The target is an integrase from Rhizobium, or possibly one domain of it, and the binder is an antibody Fv.

Target sequence: MSNPLTWRDDIYRRLAKSGAVDVGAVYPPKAGGRLWRWRIWLTASGTKAEGTSGTEAEAQRRVEERFQQFLTAASLSPSGSD

Starting binder: VH: QVQLQQSGPGLVKPSGTLSLTCAVSGASINSQDYYSWVRQSPGRGLEWIGGIEVDDPALYSPSLKSRVTMSVDQPKNQFSLHLTSVTAADTAVYYCARIETGSDYWGQGTLVTVSS VL: DIQLTQSPSSLSVSVGDRVTITCRASQAIGNYLAWYQQKPGKAPKLLLYAASSLASGVPSRFSGSGSGTDFTLTISSLQPEDFATYYCQHAYSNFFFGGGTKVEIK

Predicted structure:
Amino acid sequence: MSNPLTWRDDIYRRLAKSGAVDVGAVYPPKAGGRLWRWRIWLTASGTKAEGTSGTEAEAQRRVEERFQQFLTAASLSPSGSD
Amino acid sequence: QVQLQQSGPGLVKPSGTLSLTCAVSGASINSQDYYSWVRQSPGRGLEWIGGIEVDDPALYSPSLKSRVTMSVDQPKNQFSLHLTSVTAADTAVYYCARIETGSDYWGQGTLVTVSS
Amino acid sequence: DIQLTQSPSSLSVSVGDRVTITCRASQAIGNYLAWYQQKPGKAPKLLLYAASSLASGVPSRFSGSGSGTDFTLTISSLQPEDFATYYCQHAYSNFFFGGGTKVEIK
């Protein structure tokens, strides 16, 4: 199943986009920390909408996983699944 | 069009509190944008004071952290800066900013003078 | 804390010159680096973000490069309206500015 998210550069973060919609972001470490933060603005019941990871790539994967969980919970499918 | 209008007193006594407000027009303050205060001493460079996303704790410059508070008032569409225990070293032009994807909006600046 | 060192601190140049300004971070910041232009009595204006992405409305004579610790702002052919002070800022951990580079008429 292909990942429907694209990642766009922003000033202080990277945005996860589904088409024209901003669905999440990753943030570099702050306040001298070493952990990346991730956030998703679409929630599935019982799932965390934010967290941390040791690398940018892992933080992006966490957003992608949560977006997939949201699609499943909302009964949405990628194009061509009918 | 998005515009930022600063307000607040331009003269503060030593040991007092510097208080500035930035009113946003043309768009609502939302949880996904970054709101910041920056200052510039006369004839000097830019200094980041702090910033906030609405639903997150504010992040402050380490050198000012013990004296600074920022807040957002979403119903009034405003965000504010408070700096306590000011000295002459806090005399500067203060700017508010709203940072969006690929764009920035700034207030016109407020000269705040700390003087007896 | 991640500090930024800009060089040079000032430049004396002519219209049409190619201008190069550098910014060095004390630790790696990926491409989380922005450039601002500031004219006397005015607020800063975003020129570039993510090291090389042009902000809205910024002329293409402005370009940026770099990743990690070493970054460059280039003005390919300086115009009269480009005489200003330029600042880098990282957006990695603390949003600190560099010391600035004043670009002046020769």
């Amino acid at each position: 199943m292909s990942n429907p998210l694209t990642w766009r550069d922003d000033i202080y973060r990277r945005l996860a986009k589904s088409g024209a919609v901003d669905v999440g972001a990753v943030y570099p470490p702050k306040a001298g920390g070493r952990l990346w933060r991730w956030r998703i603005w679409l929630t599935a019941s019982g799932t965390k909408a934010e967290g941390t990871s040791g690398t940018e790539a892992e933080a992006q994967r966490r957003v992608e996983e949560r977006f997939q969980q949201f699609l499943t919970a909302a009964s949405l499918s990628p194009s061509g699944s009918d | 069009q998005v515009q930022l209008q600063q307000s607040g007193p331009g003269l503060v006594k030593p040991s007092g509190t510097l208080s500035l407000t930035c009113a946003v027009s043309g768009a609502s303050i939302n949880s996904q944008d970054y709101y910041s205060w920056v200052r510039q001493s006369p004839g000097r460079g830019l200094e980041w004071i702090g910033g906030i996303e609405v639903d997150d704790p504010a992040l402050y410059s380490p050198s000012l952290k013990s004296r600074v508070t920022m807040s957002v008032d979403q119903p009034k569409n405003q965000f504010s800066l408070h700096l306590t225990s000011v000295t002459a070293a806090d005399t500067a032009v203060y700017y508010c900013a709203r940072i969006e994807t690929g764009s920035d909006y700034w207030g016109q600046g407020t000269l705040v003078t700390v003087s007896s | 804390d991640i500090q930024l060192t800009q060089s040079p601190s000032s430049l004396s140049v002519s219209v049409g010159d190619r201008v190069t300004i550098t910014c060095r971070a004390s630790q790696a910041i990926g491409n989380y680096l922005a450039w601002y232009q500031q004219k006397p009595g005015k607020a800063p204006k975003l020129l570039l973000y993510a090291a090389s992405s042009l902000a809205s409305g910024v002329p293409s004579r402005f370009s940026g490069s770099g990743s990690g610790t070493d970054f460059t702002l280039t003005i390919s052919s300086l115009q009269p309206e480009d005489f200003a002070t330029y600042y880098c800022q990282h957006a990695y951990s603390n949003f600190f500015f560099g010391g600035g580079t004043k670009v002046e008429i020769k």

The site consists mostly of strands and loops. Target I11 and Y12 offer a hydrophobic loop, P28 and W36 add nonpolar surface, R13, R14, R37 and R39 carry positive charge, and D9, D10 and D22 are acidic. Binder residues are marked VH or VL and numbered sequentially along each chain. All structures here are modelled, so read every binding effect as a prediction, not a measurement.

Problem: What verdict would you give VH D56I + VL A91M for binding the target?

Solution: Neutral; predicted binding is flat. VH I56 gives up the aspartate's salt bridges to target R37 and R39, while VL M91 reaches target I11 as well as Y12. Added packing may offset lost charge pairing. The starting design remains the parent, the best so far, on which the next mutant is built.

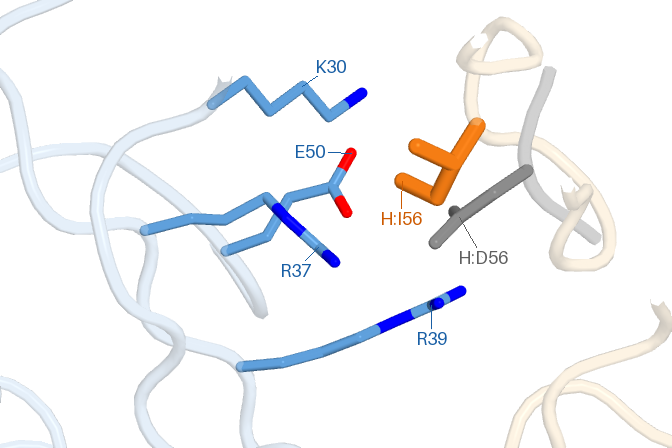
VH D56I is shown with the old side chain gray, the new one orange, and target K30, R37, R39 and E50 blue. Here and below, any dashes link polar atoms that lie close in one sampled model; the discussion ignores those that don't recur across predictions.

Problem: Would VH E53W + VL Y32D make binding worse or better?

Solution: Far worse, by prediction, with no reliable placement of the mutant. In the parent, VH E53 pairs with target R13 and R39, and VL Y32 lies against target Y12, R13, R14, P28 and W36. Losing either the charge or the ring could be responsible.

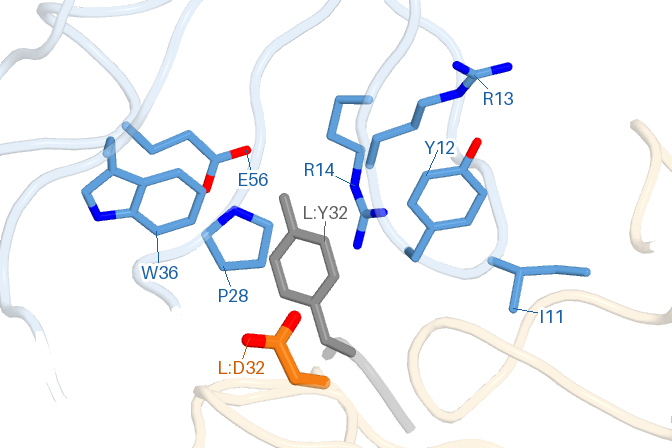
VL Y32D is laid onto the parent's pose beside target Y12, R13, R14, P28 and W36.

Problem: In short, what is the expected effect of VH D33N + VL Y32F?

Solution: Essentially none is expected. VH residue 33 only grazes target Y12 either way, and VL F32 keeps the tyrosine's packing partners, suggesting that the hydroxyl is dispensable. The parent stays.

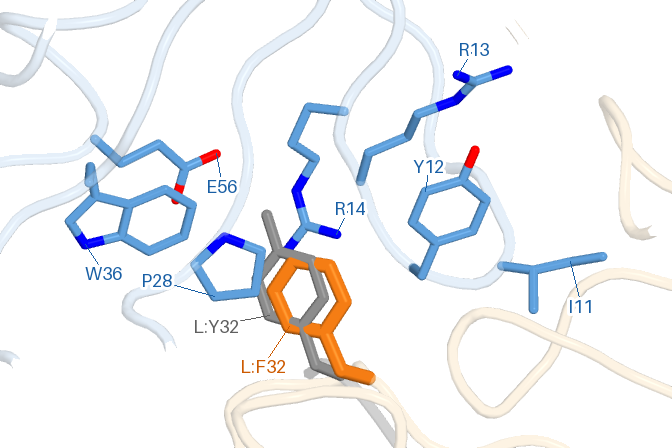
VL Y32F sits among target Y12, R13, R14, P28 and W36.

Problem: Does VH T101Y + VL A50D make a better binder?

Solution: No, a far worse one is predicted, and its pose is uncertain. The parent's VH T101 hydrogen-bonds to target D10, and VL A50 rests against target D9. A bulky tyrosine might not fit, or the new aspartate might repel this acidic stretch.

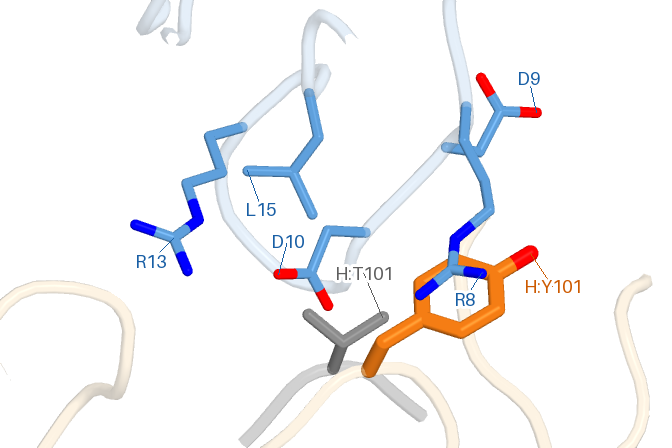
VH T101Y appears with target D9, D10, R13 and L15.

Problem: What is your verdict on VH D104V?

Solution: Favourable; predicted binding goes up. This CDR-H3 aspartate has no stable target contact, and valine only brushes target I11, so the benefit may be indirect. VH G102 gains a backbone hydrogen bond to target D10 as VH T101 loses its bond there, and VH D33 replaces VH E53 in pairing with target R13. Removing a charge may let the loop settle differently. This mutant becomes the parent.

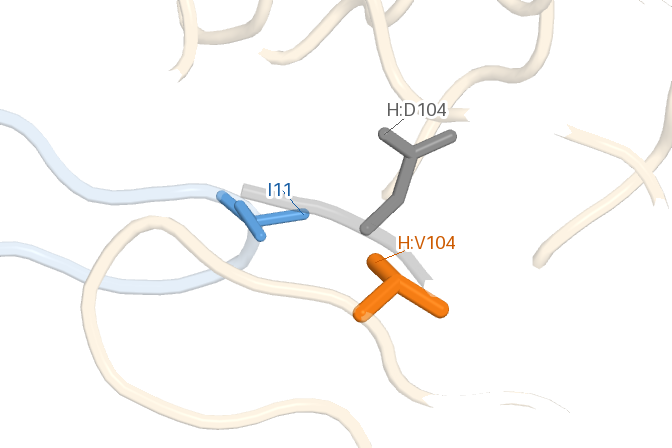
VH D104V is drawn beside target I11.

Problem: Hypothetically, would VH D55S + VH L59K weaken binding or strengthen it?

Solution: Weaken it, in the prediction. VH S55 gains a hydrogen bond to target R39, but VH D56 loses its salt bridge to that arginine. VH residue 59 hardly meets target A31 before or after. Making CDR-H2 more positive probably suits this basic patch poorly.

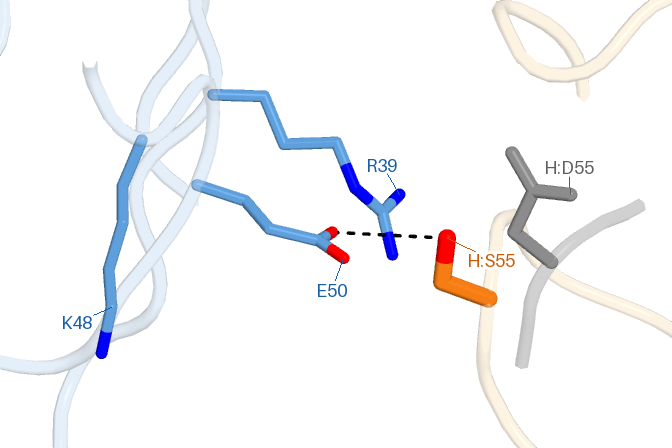
VH D55S appears with target R39, K48 and E50.

Problem: Briefly, what should VH D55P do to binding?

Solution: It is expected to make little difference. Proline loses a faint contact with target R39, while VH E53 trades target R37 for R13 and Y27. The charge at VH 55 seems unnecessary in itself, and the parent is retained.

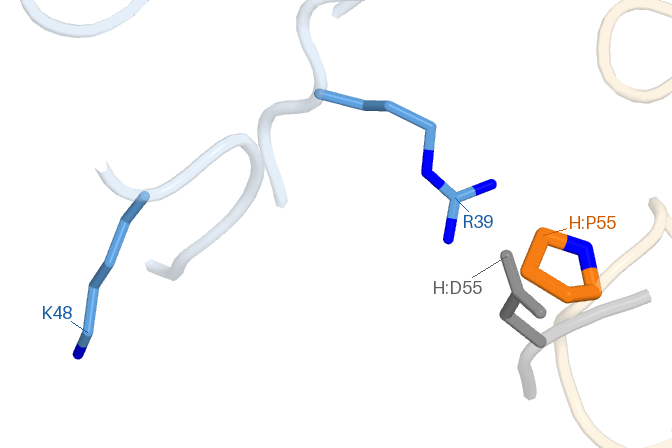
VH D55P is shown near target R39 and K48.

Problem: Does VH D33S + VL Y32F improve the binder?

Solution: Yes, it is predicted to. VH S33 gives up the salt bridge to target R13, but nearby VH S31 gains contacts with target R39 and W41, and the VH Y34 backbone bonds to target Y12. VL F32 keeps its packing while losing a hydrogen bond to target R14. Serine may let CDR-H1 sit better, though neither mutation is tested alone. Both enter the parent.

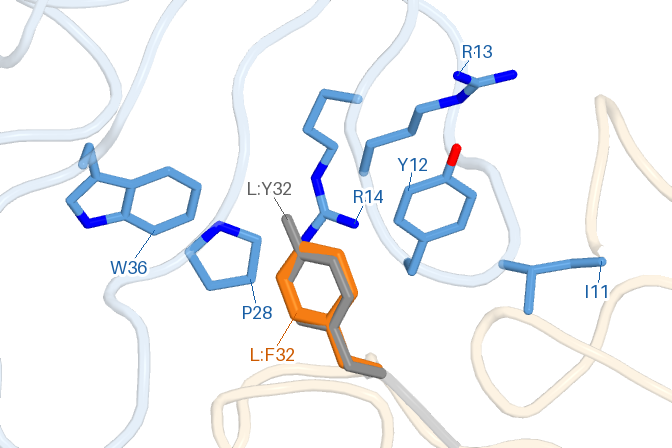
VL Y32F is drawn with target Y12, R13, R14, P28 and W36.

Problem: How would you judge VL A91S?

Solution: Neutral; computed binding holds level. Serine still touches target Y12 and adds a hydrogen bond to the target I11 backbone. That bond may only repay the cost of taking a hydroxyl out of water. The parent keeps alanine.

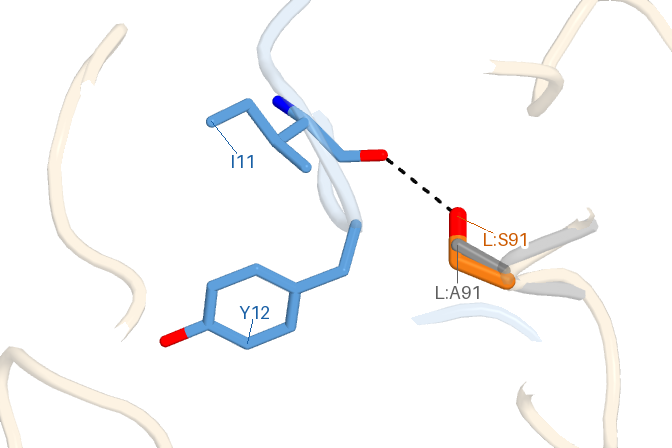
VL A91S lies beside target I11 and Y12.

Problem: Would VH E100P + VH T101K leave binding worse or better?

Solution: Neither, according to the prediction. VH residue 100 stays marginal. VH K101 replaces hydrogen bonds to target R13 and D22 with a salt bridge to D22, but also approaches target K17, so attraction and repulsion may cancel. Neither mutation is kept.

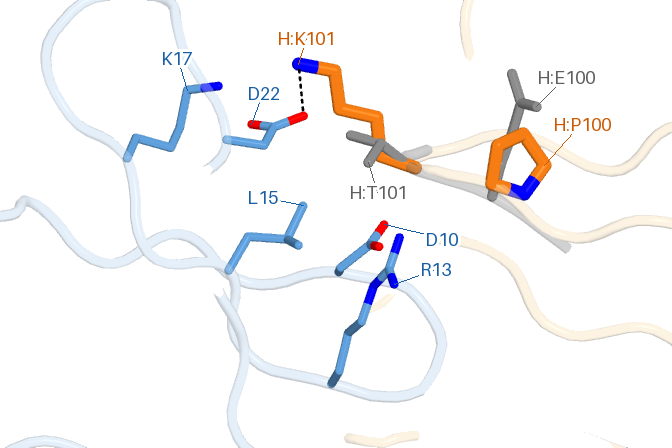
VH E100P + VH T101K is shown with target D10, R13, L15, K17 and D22.

Problem: What effect would you expect from VH Q32R?

Solution: No real change is expected. Arginine preserves the backbone hydrogen bond to target R13 and the packing against W41. Its added bond to the target D22 backbone brings no evident benefit, and the parent stands.

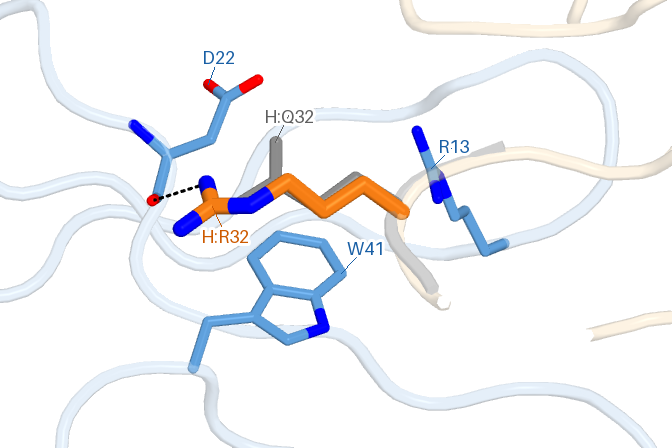
VH Q32R appears with target R13, D22 and W41.

Problem: Is VH D56W + VH T101N a better binder than the parent?

Solution: No, it is predicted to be about the same. VH W56 exchanges salt bridges for packing across target Y27, R37, R39 and E50, and bonds to E50, which the aspartate probably repelled. VH N101 keeps contact with target L15 but loses the bonds to R13 and D22. Gains and losses may balance, and the pair is set aside.

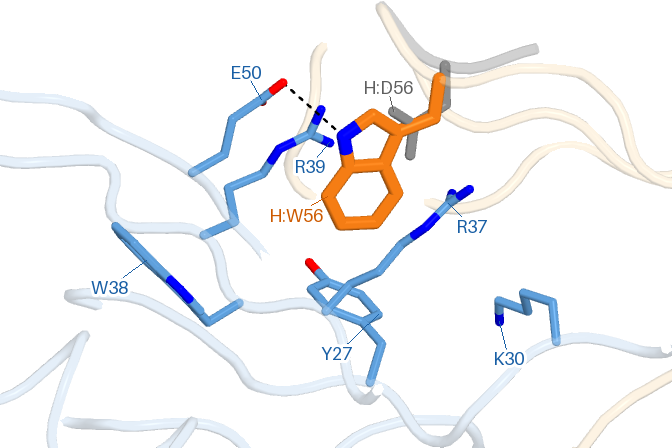
VH D56W is drawn with target Y27, R37, R39 and E50.

Problem: What verdict does VH D56G + VL S93G earn?

Solution: Neutral; modelled binding is flat. VH G56 loses the salt bridges to target R37 and R39, and VL G93 only skims the target loop where serine met K30 and A31. The lost contacts do not explain why binding holds, but neither side chain seems essential. The parent is unchanged.

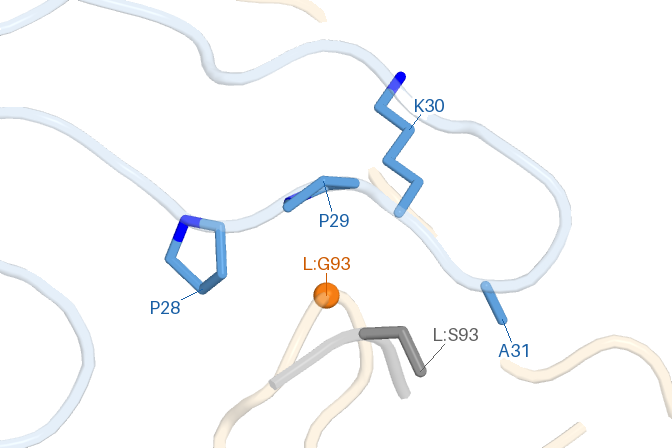
VL S93G lies alongside target P28, P29, K30 and A31.

Problem: Would VH D56Y + VL F32D hurt binding or help it?

Solution: It is predicted to hurt greatly. VH Y56 rests against target R37 and R39 in place of the salt bridges. VL D32 pairs with target R14 but abandons the ring's broad packing, and VL A91 loses contact with target Y12. Other replacements at VH 56 are tolerated, whereas both mutants with VL D32 fare very badly, so the missing ring is the likelier cause, though it is not isolated.

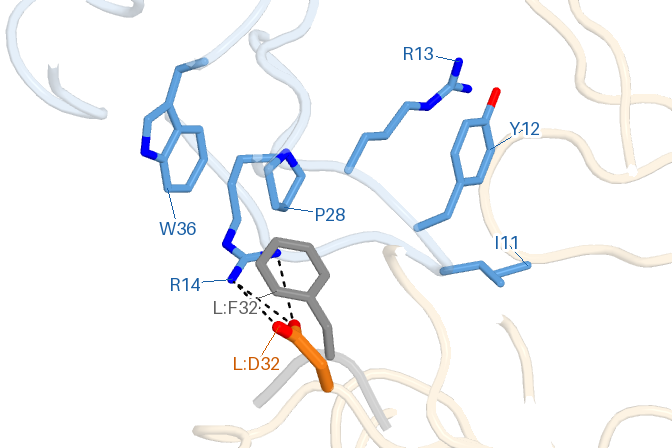
VL F32D is shown among target Y12, R13, R14, P28 and W36.

Problem: What is the expected effect of VH Q32K?

Solution: Binding is expected to stay level. Like glutamine and arginine, lysine lies against target W41 and bonds to R13 through its backbone, which suggests that the tip of the side chain matters little. Glutamine stays.

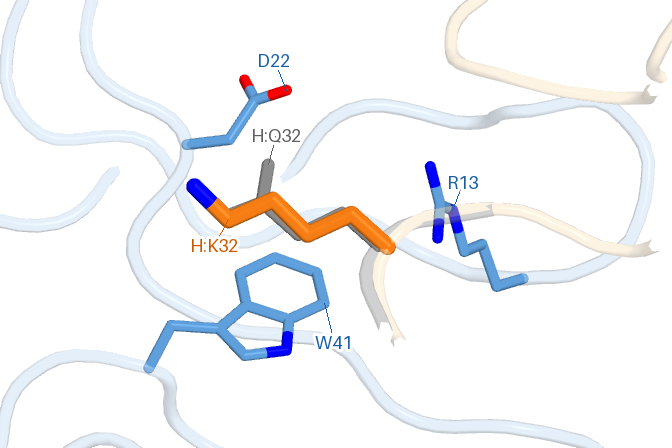
VH Q32K sits near target R13, D22 and W41.

Problem: Does VH Q32R + VL F95W give a better binder?

Solution: No, it is no different in the prediction. VH R32 keeps the contacts with target R13 and W41, and VL W95 meets target Y12 as phenylalanine does, so the larger ring finds no new partner. VH S31 loses its contacts with target R39 and W41, while VL A50 gains one with D9. The parent remains.

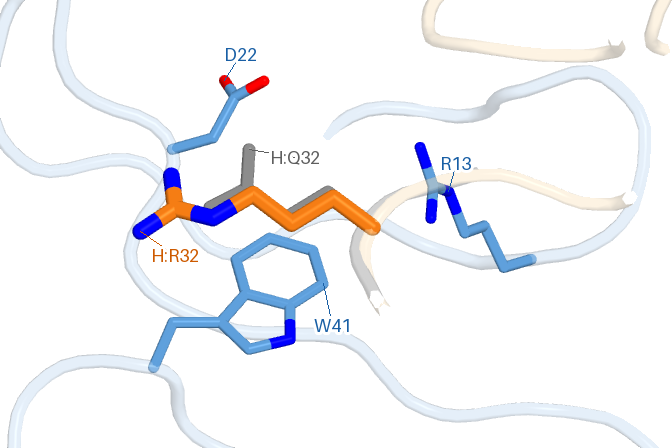
VH Q32R is drawn beside target R13, D22 and W41.

Problem: What verdict would you give VH G102N?

Solution: Unfavourable; predicted binding goes down. Glycine's backbone hydrogen bond to target D10 disappears, and asparagine only grazes target R8 and I11. Neighbouring VH T101 gains contacts with target D10 and I11 but loses its bond to D22. A side chain here may disturb a loop shape that glycine allows.

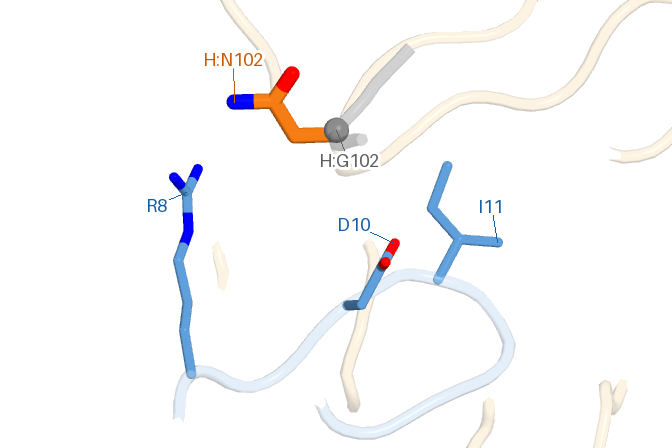
VH G102N appears with target R8, D10 and I11.

Problem: Would VL G30L + VL S93G make binding worse or better?

Solution: Better, by prediction. VL G30 has no lasting target contact, whereas leucine settles against target W36. VL G93 loosens the contact with target K30 and A31. Since VL S93G also appears in a neutral mutant, the new hydrophobic contact is the more plausible source, although leucine is not tested alone. Both mutations are kept.

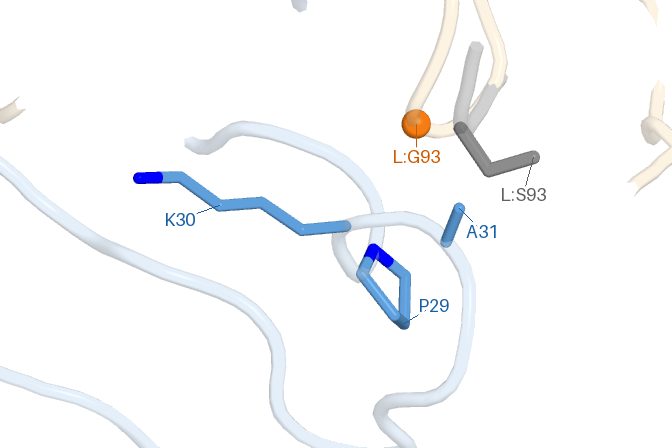
VL S93G is shown beside target P29, K30 and A31.

That mutant is the best design overall. It carries VH D33S + VH D104V + VL G30L + VL Y32F + VL S93G, has a confidently modelled interface, and is predicted to bind far better than the start.

Final binder: VH: QVQLQQSGPGLVKPSGTLSLTCAVSGASINSQSYYSWVRQSPGRGLEWIGGIEVDDPALYSPSLKSRVTMSVDQPKNQFSLHLTSVTAADTAVYYCARIETGSVYWGQGTLVTVSS VL: DIQLTQSPSSLSVSVGDRVTITCRASQAILNFLAWYQQKPGKAPKLLLYAASSLASGVPSRFSGSGSGTDFTLTISSLQPEDFATYYCQHAYGNFFFGGGTKVEIK

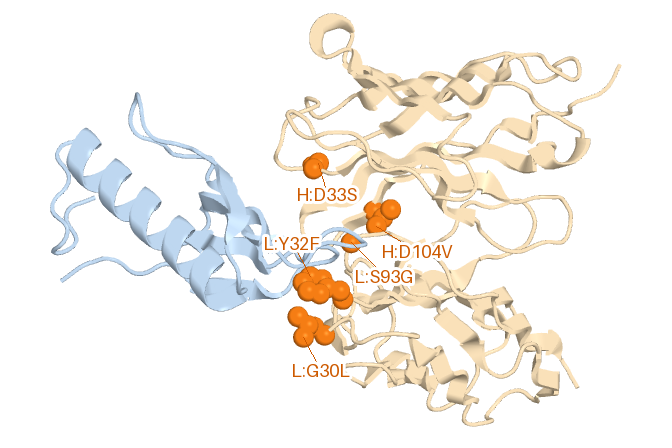
The final complex shows the target in pale blue and the binder in pale orange, with side chains that differ from the start as orange spheres.

The predictions favour a binder that surrounds target I11 and Y12 with nonpolar and aromatic side chains, here VH Y34 and I99 and VL Y49, A91 and F95. They favour an aromatic ring at VL 32, spanning target Y12 to W36, and the best design adds leucine at VL 30 against the same tryptophan. In CDR-H3 they prefer valine to aspartate at VH 104 and glycine to asparagine at VH 102, whose backbone bonds to target D10. Small residues at VH 33 and VL 93 accompany gains, though only in pairs.

Acidic VH E53 and D56 face the basic patch around target R37 and R39, but VH 56 appears replaceable, and VH 32 accepts several long polar side chains. The predictions argue against aspartate at VL 32 and against the pairs VH T101Y + VL A50D and VH D55S + VH L59K, while VH E53W remains suspect. An extra hydrogen bond or salt bridge does not reliably improve predicted binding, so preserve the aromatic packing and backbone contacts first.